The target is heme oxygenase from Qipengyuania.

Target sequence: MRQRLRAATATLHDRLDDAMGKMPVGNDTAFARFLTIQYASRKFLDGALAVQKPAKIGIPPSQIDLLVRDLATLGSEPPQIDGYASLVSPAAALGAAWVLSGSSLGNRAMLAQRRKVGLDHADTFLSDPRMPAYFRTLVPLLADDFDTHEQNQMIDGAVMAFTVFLETLSDTELKEAA

Starting minibinder: MTPEEELEEALEEGEEIESSDFTPEEKEAAEKAMKLYIELFDKNPGGVPPELNNFNLFFYDPEKALELVEKFAK

Predicted starting complex, target first:
């Protein structure tokens, strides 16, 4: 299942990575923008996962409180988020959870980059050990048997989660351009 | 822990989780890319350029990640 998820989301992943590479994390203004995108995206997805739990695993840990704390440290207020994403099945929720937790693998590397340039504040989101631990639990479950319907739902959930990140990034860019 | 030790642990953790379904070519590319990335990070007081903030690429598409890191390691 992992190879199908990667293949189905490869273009979205490339778009997100290209856009994220424009936000140098060693700059607190750019880092606050990065955290704002993380907050908005994760709050929207957390709402969906609260209603529809992932198949075979619990709900991912919420990082919202960590993001609020780090944004406050940077002198920023979290944006107002009205509404929540929707997930049609436990398989779709598992796909969304894969995206949400898989992004955590880069967080400790970003933490290292900030510390390299002497920035050791606003680091509770990047240093959260719970999400890498959740991802380590999730990945083996993708080797289980899923029927074709469940596989398609899992892809749809993953695509939706990437789309949420891309949409919040676009909205943030439009506000900054204004 | 030093920033260099933190980076090495982060990249090793990601490789451990993700590499189980890599082809031999992908594993080789991931190892080379991470080695070059760590060398670049260690030798520069400012770490890596922002174009290399895409850490998940090492685990998503390691051959593309190697291509990208090589541009900055020259």
């Amino acid at each position: 299942m992992r190879q199908r998820l990667r293949a189905a989301t490869a273009t979205l992943h490339d778009r997100l990575d290209d856009a994220m590479g424009k936000m140098p994390v060693g700059n607190d203004t750019a880092f606050a923008r990065f955290l704002t995108i993380q907050y908005a995206s994760r709050k929207f997805l957390d709402g969906a996962l609260a209603v529809q739990k992932p198949a075979k695993i619990g709900i991912p840990p919420s990082q919202i409180d960590l993001l609020v704390r780090d944004l406050a440290t940077l002198g920023s207020e979290p944006p107002q988020i009205d509404g929540y994403a929707s997930l049609v099945s436990p398989a779709a929720a598992l796909g969304a959870a894969w995206v949400l937790s898989g992004s955590s693998l880069g967080n400790r590397a970003m933490l290292a980059q900030r510390r390299k340039v002497g920035l050791d504040h606003a680091d509770t989101f990047l240093s959260d050990p719970r999400m890498p631990a959740y991802f380590r639990t999730l990945v083996p479950l993708l080797a289980d048997d899923f029927d074709t319907h469940e596989q398609n739902q899992m892809i749809d959930g993953a695509v939706m989660a990437f789309t949420v990140f891309l949409e919040t990034l676009s909205d943030t860019e439009l506000k900054e351009a204004a | 822990m030093t920033p260099e030790e933190e980076l090495e642990e982060a990249l090793e953790e990601g490789e451990e989780i993700e590499s189980s379904d890599f082809t031999p070519e992908e594993k080789e590319a991931a190892e080379k890319a991470m080695k070059l990335y760590i060398e670049l990070f260690d030798k520069n007081p400012g770490g890596v350029p922002p174009e290399l903030n895409n850490f998940n690429l090492f685990f998503y598409d390691p051959e593309k990640a190697l291509e990208l890191v090589e541009k900055f390691a020259k």

Every structure and binding outcome here comes from prediction rather than measurement.

## Mutant 1: Gly46 and Phe55

How should a binder with methionine in place of both Gly46 and Phe55 rank against the parent sequence, here the starting design?

Prediction: Far below it. Loop residue Gly46 hydrogen-bonds through its backbone to target Gln113. Met46 trades that bond for packing, and two backbone bonds to target Lys116 also disappear. Met55 keeps the contacts of Phe55, so the loop is the likelier culprit, though neither mutation is tested alone.

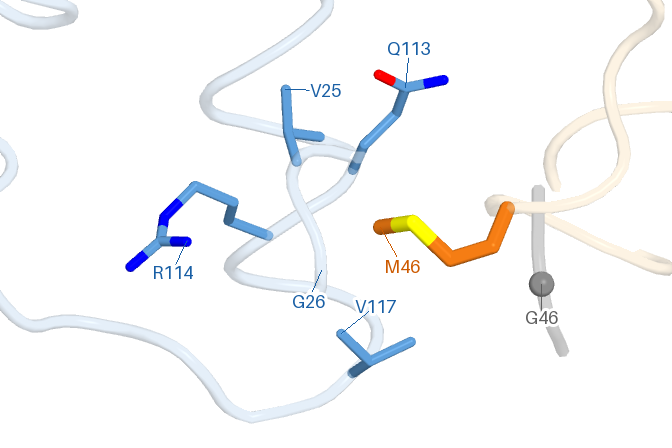
Methionine (orange) in place of Gly46 (gray) near target Val25, Gln113 and Val117 (blue), with the old binder laid onto the new pose. Dashes in these pictures mark polar contacts in a single prediction; the discussion ignores those that don't recur across predictions.

## Mutant 2: Glu6, Asp42 and Asn53

Do isoleucine in place of Glu6, asparagine in place of Asp42 and tyrosine in place of Asn53 favor binding or disfavor it?

Prediction: They favor it. In helix 1, Ile6 gives up a salt bridge to target Arg108 and lies against Leu111 and Ala112. In the loop, Tyr53 exchanges a hydrogen bond for packing against target Pro24 and Gln113, while Asn42 loses a bond to target Lys116. Added nonpolar contact may outweigh these losses. This mutant becomes the parent sequence.

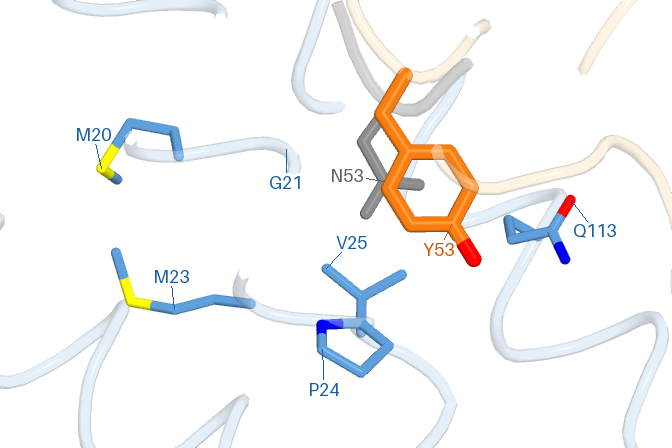
Tyrosine in place of Asn53, near target Met23, Pro24 and Gln113.

## Mutant 3: Ile6, Ile17 and Lys64

With lysine in place of Ile6, leucine in place of Ile17 and phenylalanine in place of Lys64, how does the binder compare with the parent sequence?

Prediction: It binds far worse. In the parent sequence, both isoleucines supply hydrophobic packing and Lys64 pairs with target Asp14. The mutant cannot be placed reliably on the target, so which change matters most is unknown.

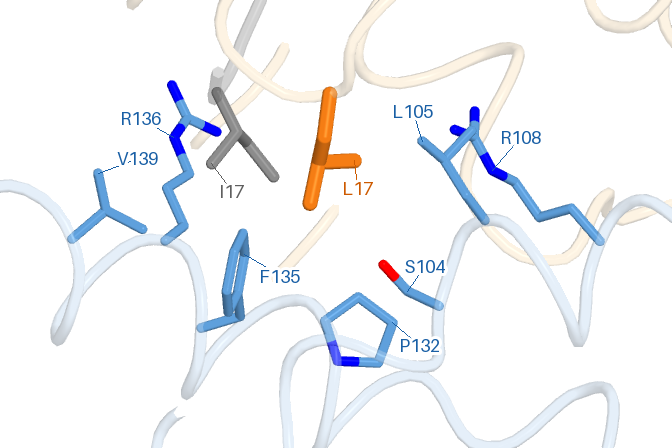
Leucine in place of Ile17, with target Phe135, Arg136 and Val139.

## Mutant 4: Phe22

Would tryptophan in place of Phe22 help or hurt the interaction?

Prediction: Neither, really. Either ring at this loop position only grazes target Arg6, so the extra bulk seems to find nothing to grip.

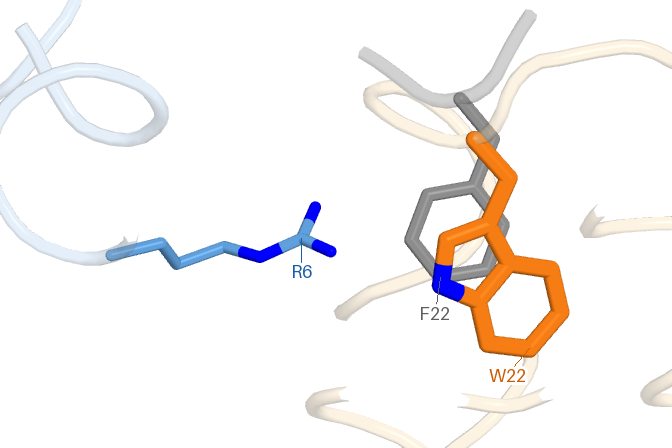
Tryptophan in place of Phe22, near target Arg6.

## Mutant 5: Ala10

Would methionine in place of the binder's Ala10 be a gain or a loss for binding?

Prediction: A loss. Met10 reaches target Ala109 as well as Arg108, but further along helix 1, Ile17 loses target Val139 and Glu18 loses target Arg2 and Phe135. The larger side chain may nudge the helix out of position.

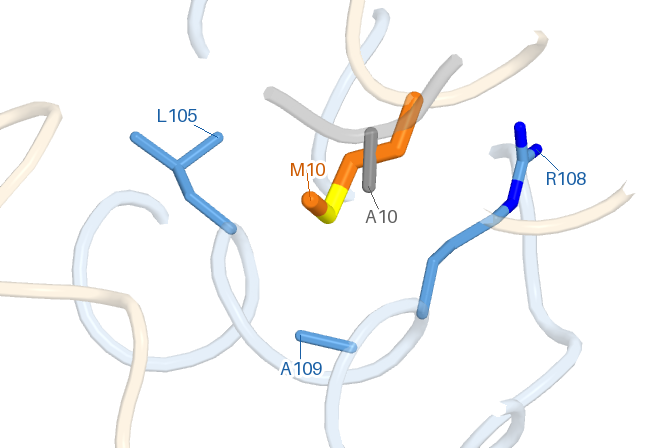
Methionine in place of Ala10, near target Leu105, Arg108 and Ala109.

## Mutant 6: Glu18 and Tyr53

Where should a mutant with asparagine in place of both Glu18 and Tyr53 rank?

Prediction: Level with the parent sequence. Asn18 replaces salt bridges to target Arg2 and Arg6 with hydrogen bonds to Arg2. Asn53 gives up the tyrosine's packing and regains its bond to the backbone of target Met23. The exchanges may each be neutral, or may cancel.

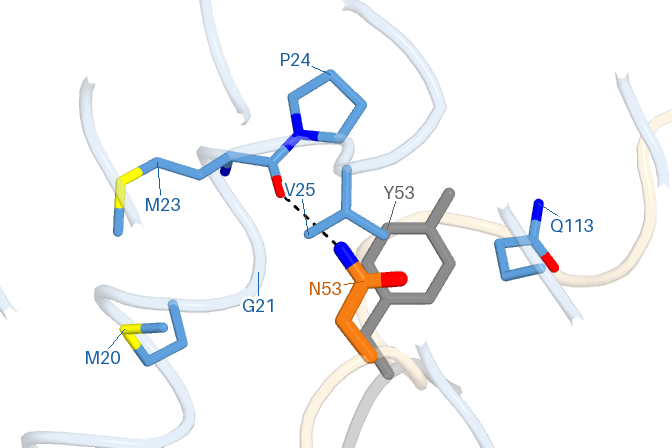
Asparagine in place of Tyr53, near target Met23, Pro24 and Gln113.

## Mutant 7: Glu4 and Ile17

Is binding favored or disfavored by proline in place of Glu4 and methionine in place of Ile17?

Prediction: Strongly disfavored. In the parent sequence, Glu4 pairs with target Lys116, and Ile17 rests against target Phe135, Arg136 and Val139. No dependable complex emerges for the mutant. Proline removes the charge and methionine may fit the patch poorly, but their effects cannot be separated.

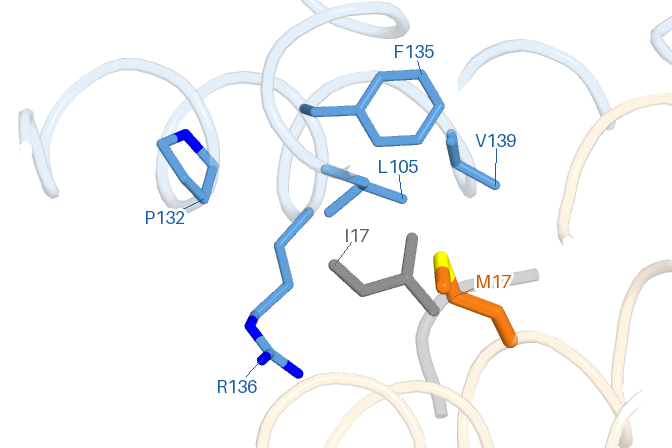
Methionine in place of Ile17, laid onto the earlier pose beside target Phe135, Arg136 and Val139.

## Mutant 8: Pro3, Pro50 and Phe59

How does the binder fare with aspartate in place of Pro3, threonine in place of Pro50 and glutamine in place of Phe59?

Prediction: It binds far worse than the parent sequence. Asp3 and Thr50 both touch the target, but Gln59 in helix 3 loses the ring's packing against target Leu105. Binder Glu4 and Asn44 also let go of target Lys116. Either kind of loss could contribute.

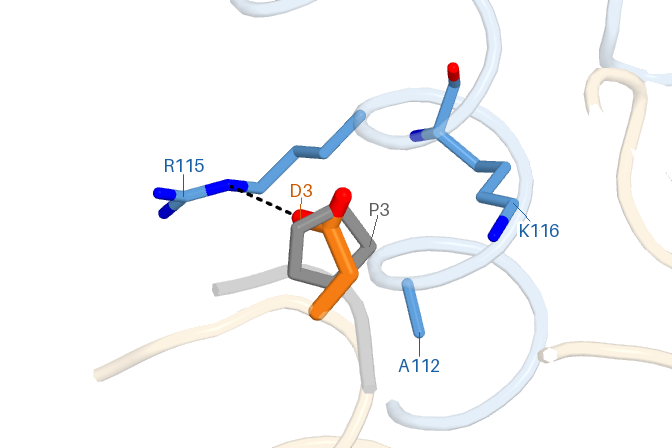
Aspartate in place of Pro3, near target Arg115 and Lys116.

## Mutant 9: Leu57

Would lysine in place of Leu57 help or hurt?

Prediction: Neither, really. Leu57 in helix 3 only brushes target His13, whereas lysine forms salt bridges with target Asp14 and Asp17. Such pairs may only just repay the cost of shedding water and immobilizing a flexible side chain.

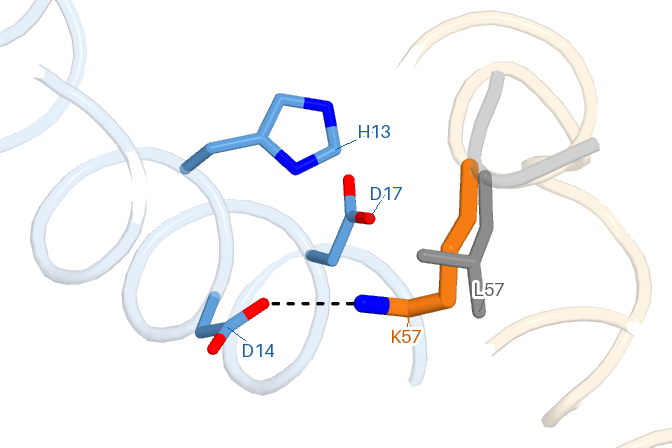
Lysine in place of Leu57, near target His13, Asp14 and Asp17.

## Mutant 10: Tyr53

Is glutamine in place of Tyr53 a gain or a loss?

Prediction: A gain. Gln53 keeps the packing against target Pro24 and Gln113 and adds a hydrogen bond to the backbone of target Val25. It appears to combine what tyrosine and the shorter asparagine offer separately: reach for packing and an amide for bonding. Gln53 joins the parent sequence.

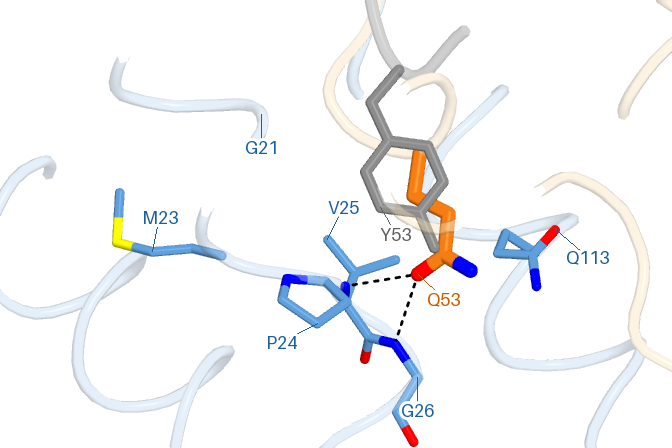
Glutamine in place of Tyr53, near target Pro24, Val25 and Gln113.

## Mutant 11: Glu18

How should alanine in place of Glu18 rank against the parent sequence?

Prediction: Level with it. The salt bridge to target Arg2 and the packing against Phe135 vanish, leaving only a light touch on target Leu105. Glutamate seems dispensable here, although new hydrogen bonds from binder Gln53 and Asn56 may compensate.

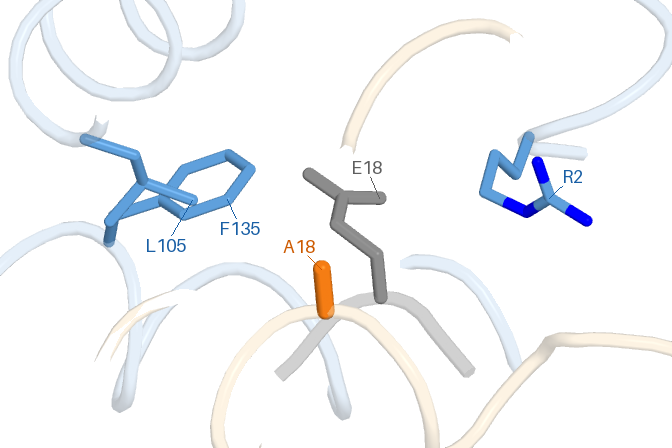
Alanine in place of Glu18, near target Arg2, Leu105 and Phe135.

## Mutant 12: Ser20, Gly46 and Glu51

Do asparagine in place of Ser20, arginine in place of Gly46 and lysine in place of Glu51 favor binding or disfavor it?

Prediction: They disfavor it. Position 20 stays peripheral, and Lys51 gains salt bridges to target Asp14 and Asp18. Arg46 meets target Val117 but loses the backbone bond to Gln113, as Met46 does. This suggests, without isolating the cause, that the loop prefers glycine.

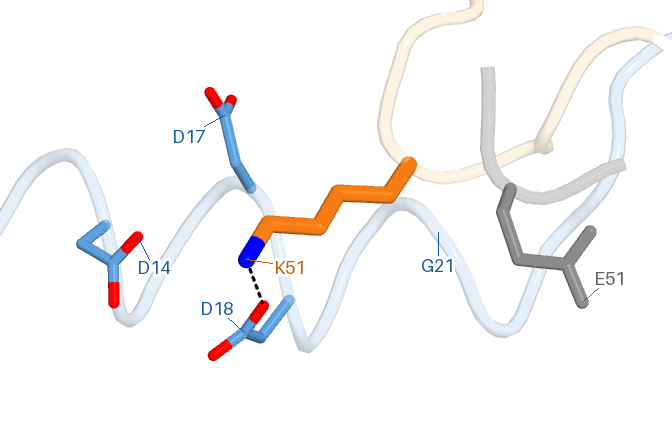
Lysine in place of Glu51, near target Asp14, Asp17 and Asp18.

## Mutant 13: Glu16

With tryptophan in place of Glu16, how does the binder compare with the parent sequence?

Prediction: It binds worse. Glu16 in helix 1 forms a salt bridge with target Arg136, while tryptophan finds no lasting partner. Complementary charge apparently serves this spot better than bulk.

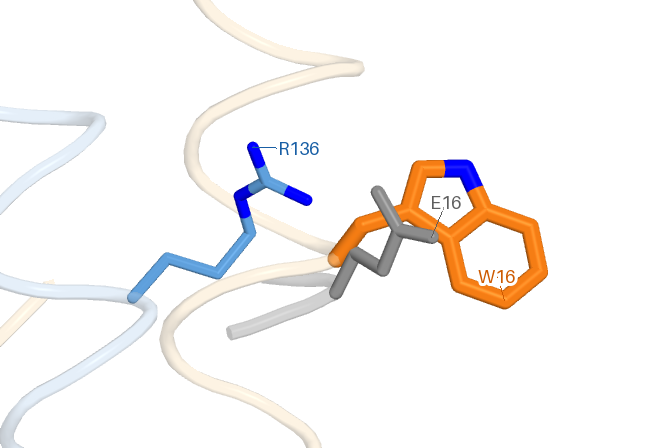
Tryptophan in place of Glu16, with target Arg136.

## Mutant 14: Ser20 and Leu57

Would leucine in place of Ser20 and lysine in place of Leu57 help or hurt?

Prediction: Neither, it seems. Leu20 loses an already faint contact with target Arg2, and Lys57 swaps packing against target His13 for a salt bridge to Asp17. Again, an added charge pair here brings no evident benefit.

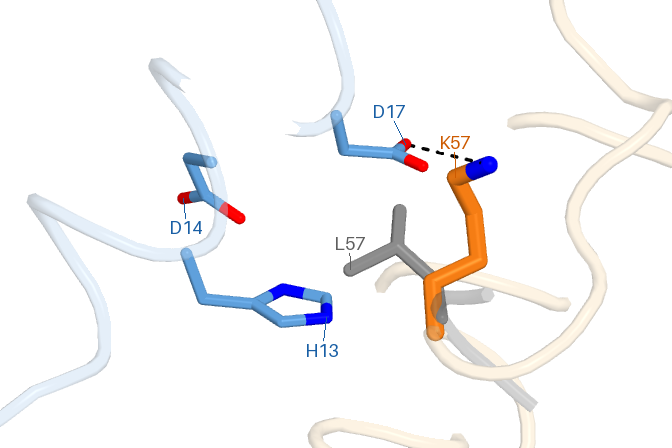
Lysine in place of Leu57, beside target His13, Asp14 and Asp17.

## Mutant 15: Glu13, Gly14 and Gln53

Would lysine in place of Glu13, aspartate in place of Gly14 and proline in place of Gln53 be a gain or a loss?

Prediction: A large loss. Lys13 breaks a salt bridge and brings positive charge near target Arg136, although the binder's new Asp14 pairs with that arginine. Pro53 keeps none of glutamine's contacts. Both the charge reversal and the proline are plausible causes.

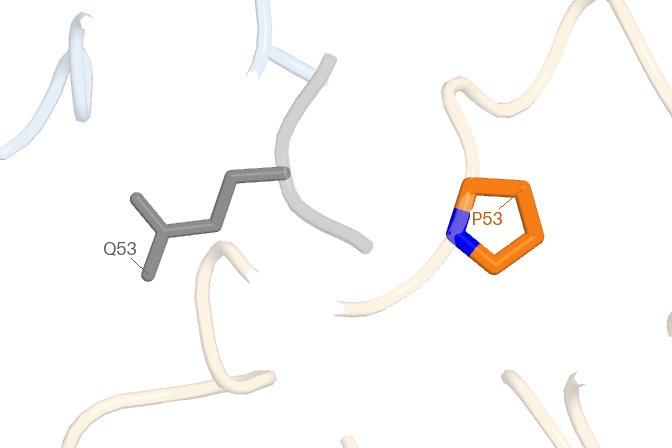
Proline in place of Gln53, with the old binder laid onto the new pose and no target residue near enough to draw.

## Mutant 16: Glu18, Pro50 and Leu57

Where does a mutant rank with leucine in place of Glu18, valine in place of Pro50 and isoleucine in place of Leu57?

Prediction: Level with the parent sequence. Leu18 trades the salt bridge to target Arg2 for wider packing that reaches Val139, perhaps an even exchange. Val50 and Ile57 preserve the contacts with target Pro24 and His13, respectively.

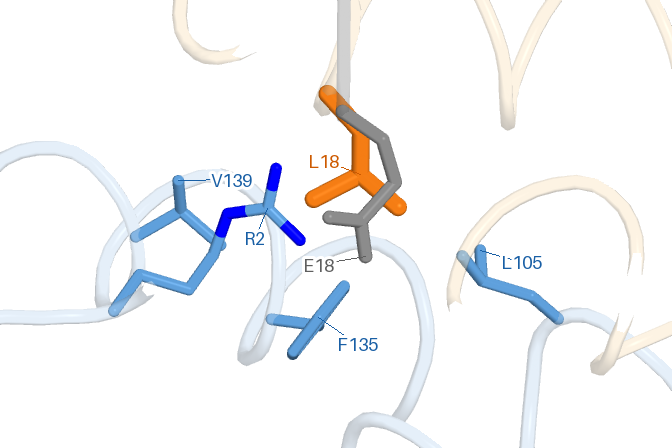
Leucine in place of Glu18, near target Arg2, Leu105, Phe135 and Val139.

## Mutant 17: Glu18 and Phe72

Do alanine in place of Glu18 and tyrosine in place of Phe72 favor binding or disfavor it?

Prediction: They favor it. Ala18 again sheds the salt bridge to target Arg2. Since that mutation alone is neutral, the gain points to Tyr72, by itself or together with Ala18. Yet position 72, in helix 4, has no persistent target contact before or after, so the contacts leave the gain unexplained. Both mutations are kept.

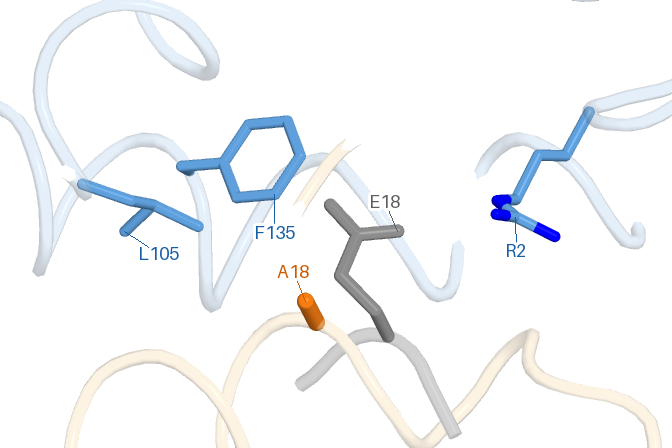
Alanine in place of Glu18, beside target Arg2, Leu105 and Phe135.

## What the target wants

Mutant 17 is the best design overall, predicted to bind far better than the start. It carries Ile6, Ala18, Asn42, Gln53 and Tyr72.

Final sequence: MTPEEILEEALEEGEEIASSDFTPEEKEAAEKAMKLYIELFNKNPGGVPPELQNFNLFFYDPEKALELVEKYAK

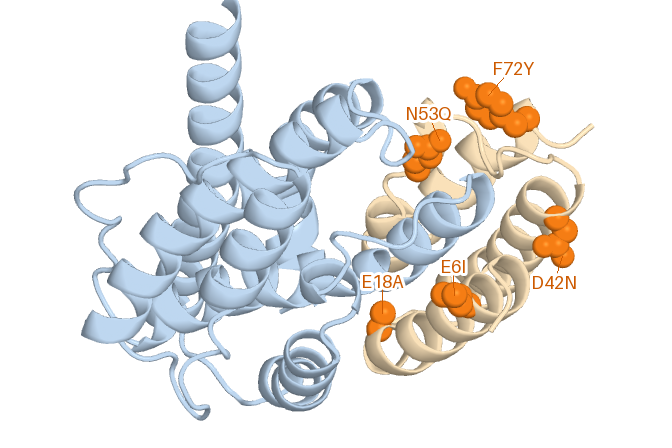
The final complex, with the target pale blue, the binder pale orange and side chains that differ from the start as orange spheres.

Along helix 1, the predictions favor acidic residues at binder positions 4, 9, 13 and 16, facing target Lys116, Arg108 and Arg136. Between them sit nonpolar Ile6, Leu7 and Ile17, and a small Ala10. In the loop, they favor Gly46, whose backbone bonds to target Gln113, and Gln53, which both packs and hydrogen-bonds. Helix 3 presents aromatic Phe55 and Phe59 to target Ala109 and Leu105, while binder Asn56 and Tyr60 add hydrogen bonds but are never varied.

Binder positions 18, 22 and 57 appear tolerant, and extra salt bridges from 57 bring no predicted gain. The predictions argue against methionine at 10 and tryptophan at 16. Less certainly, because the mutations come in groups, they also discourage replacing Ile17, Gly46 or Phe59, reversing the charge at 13, and placing proline at 4 or 53.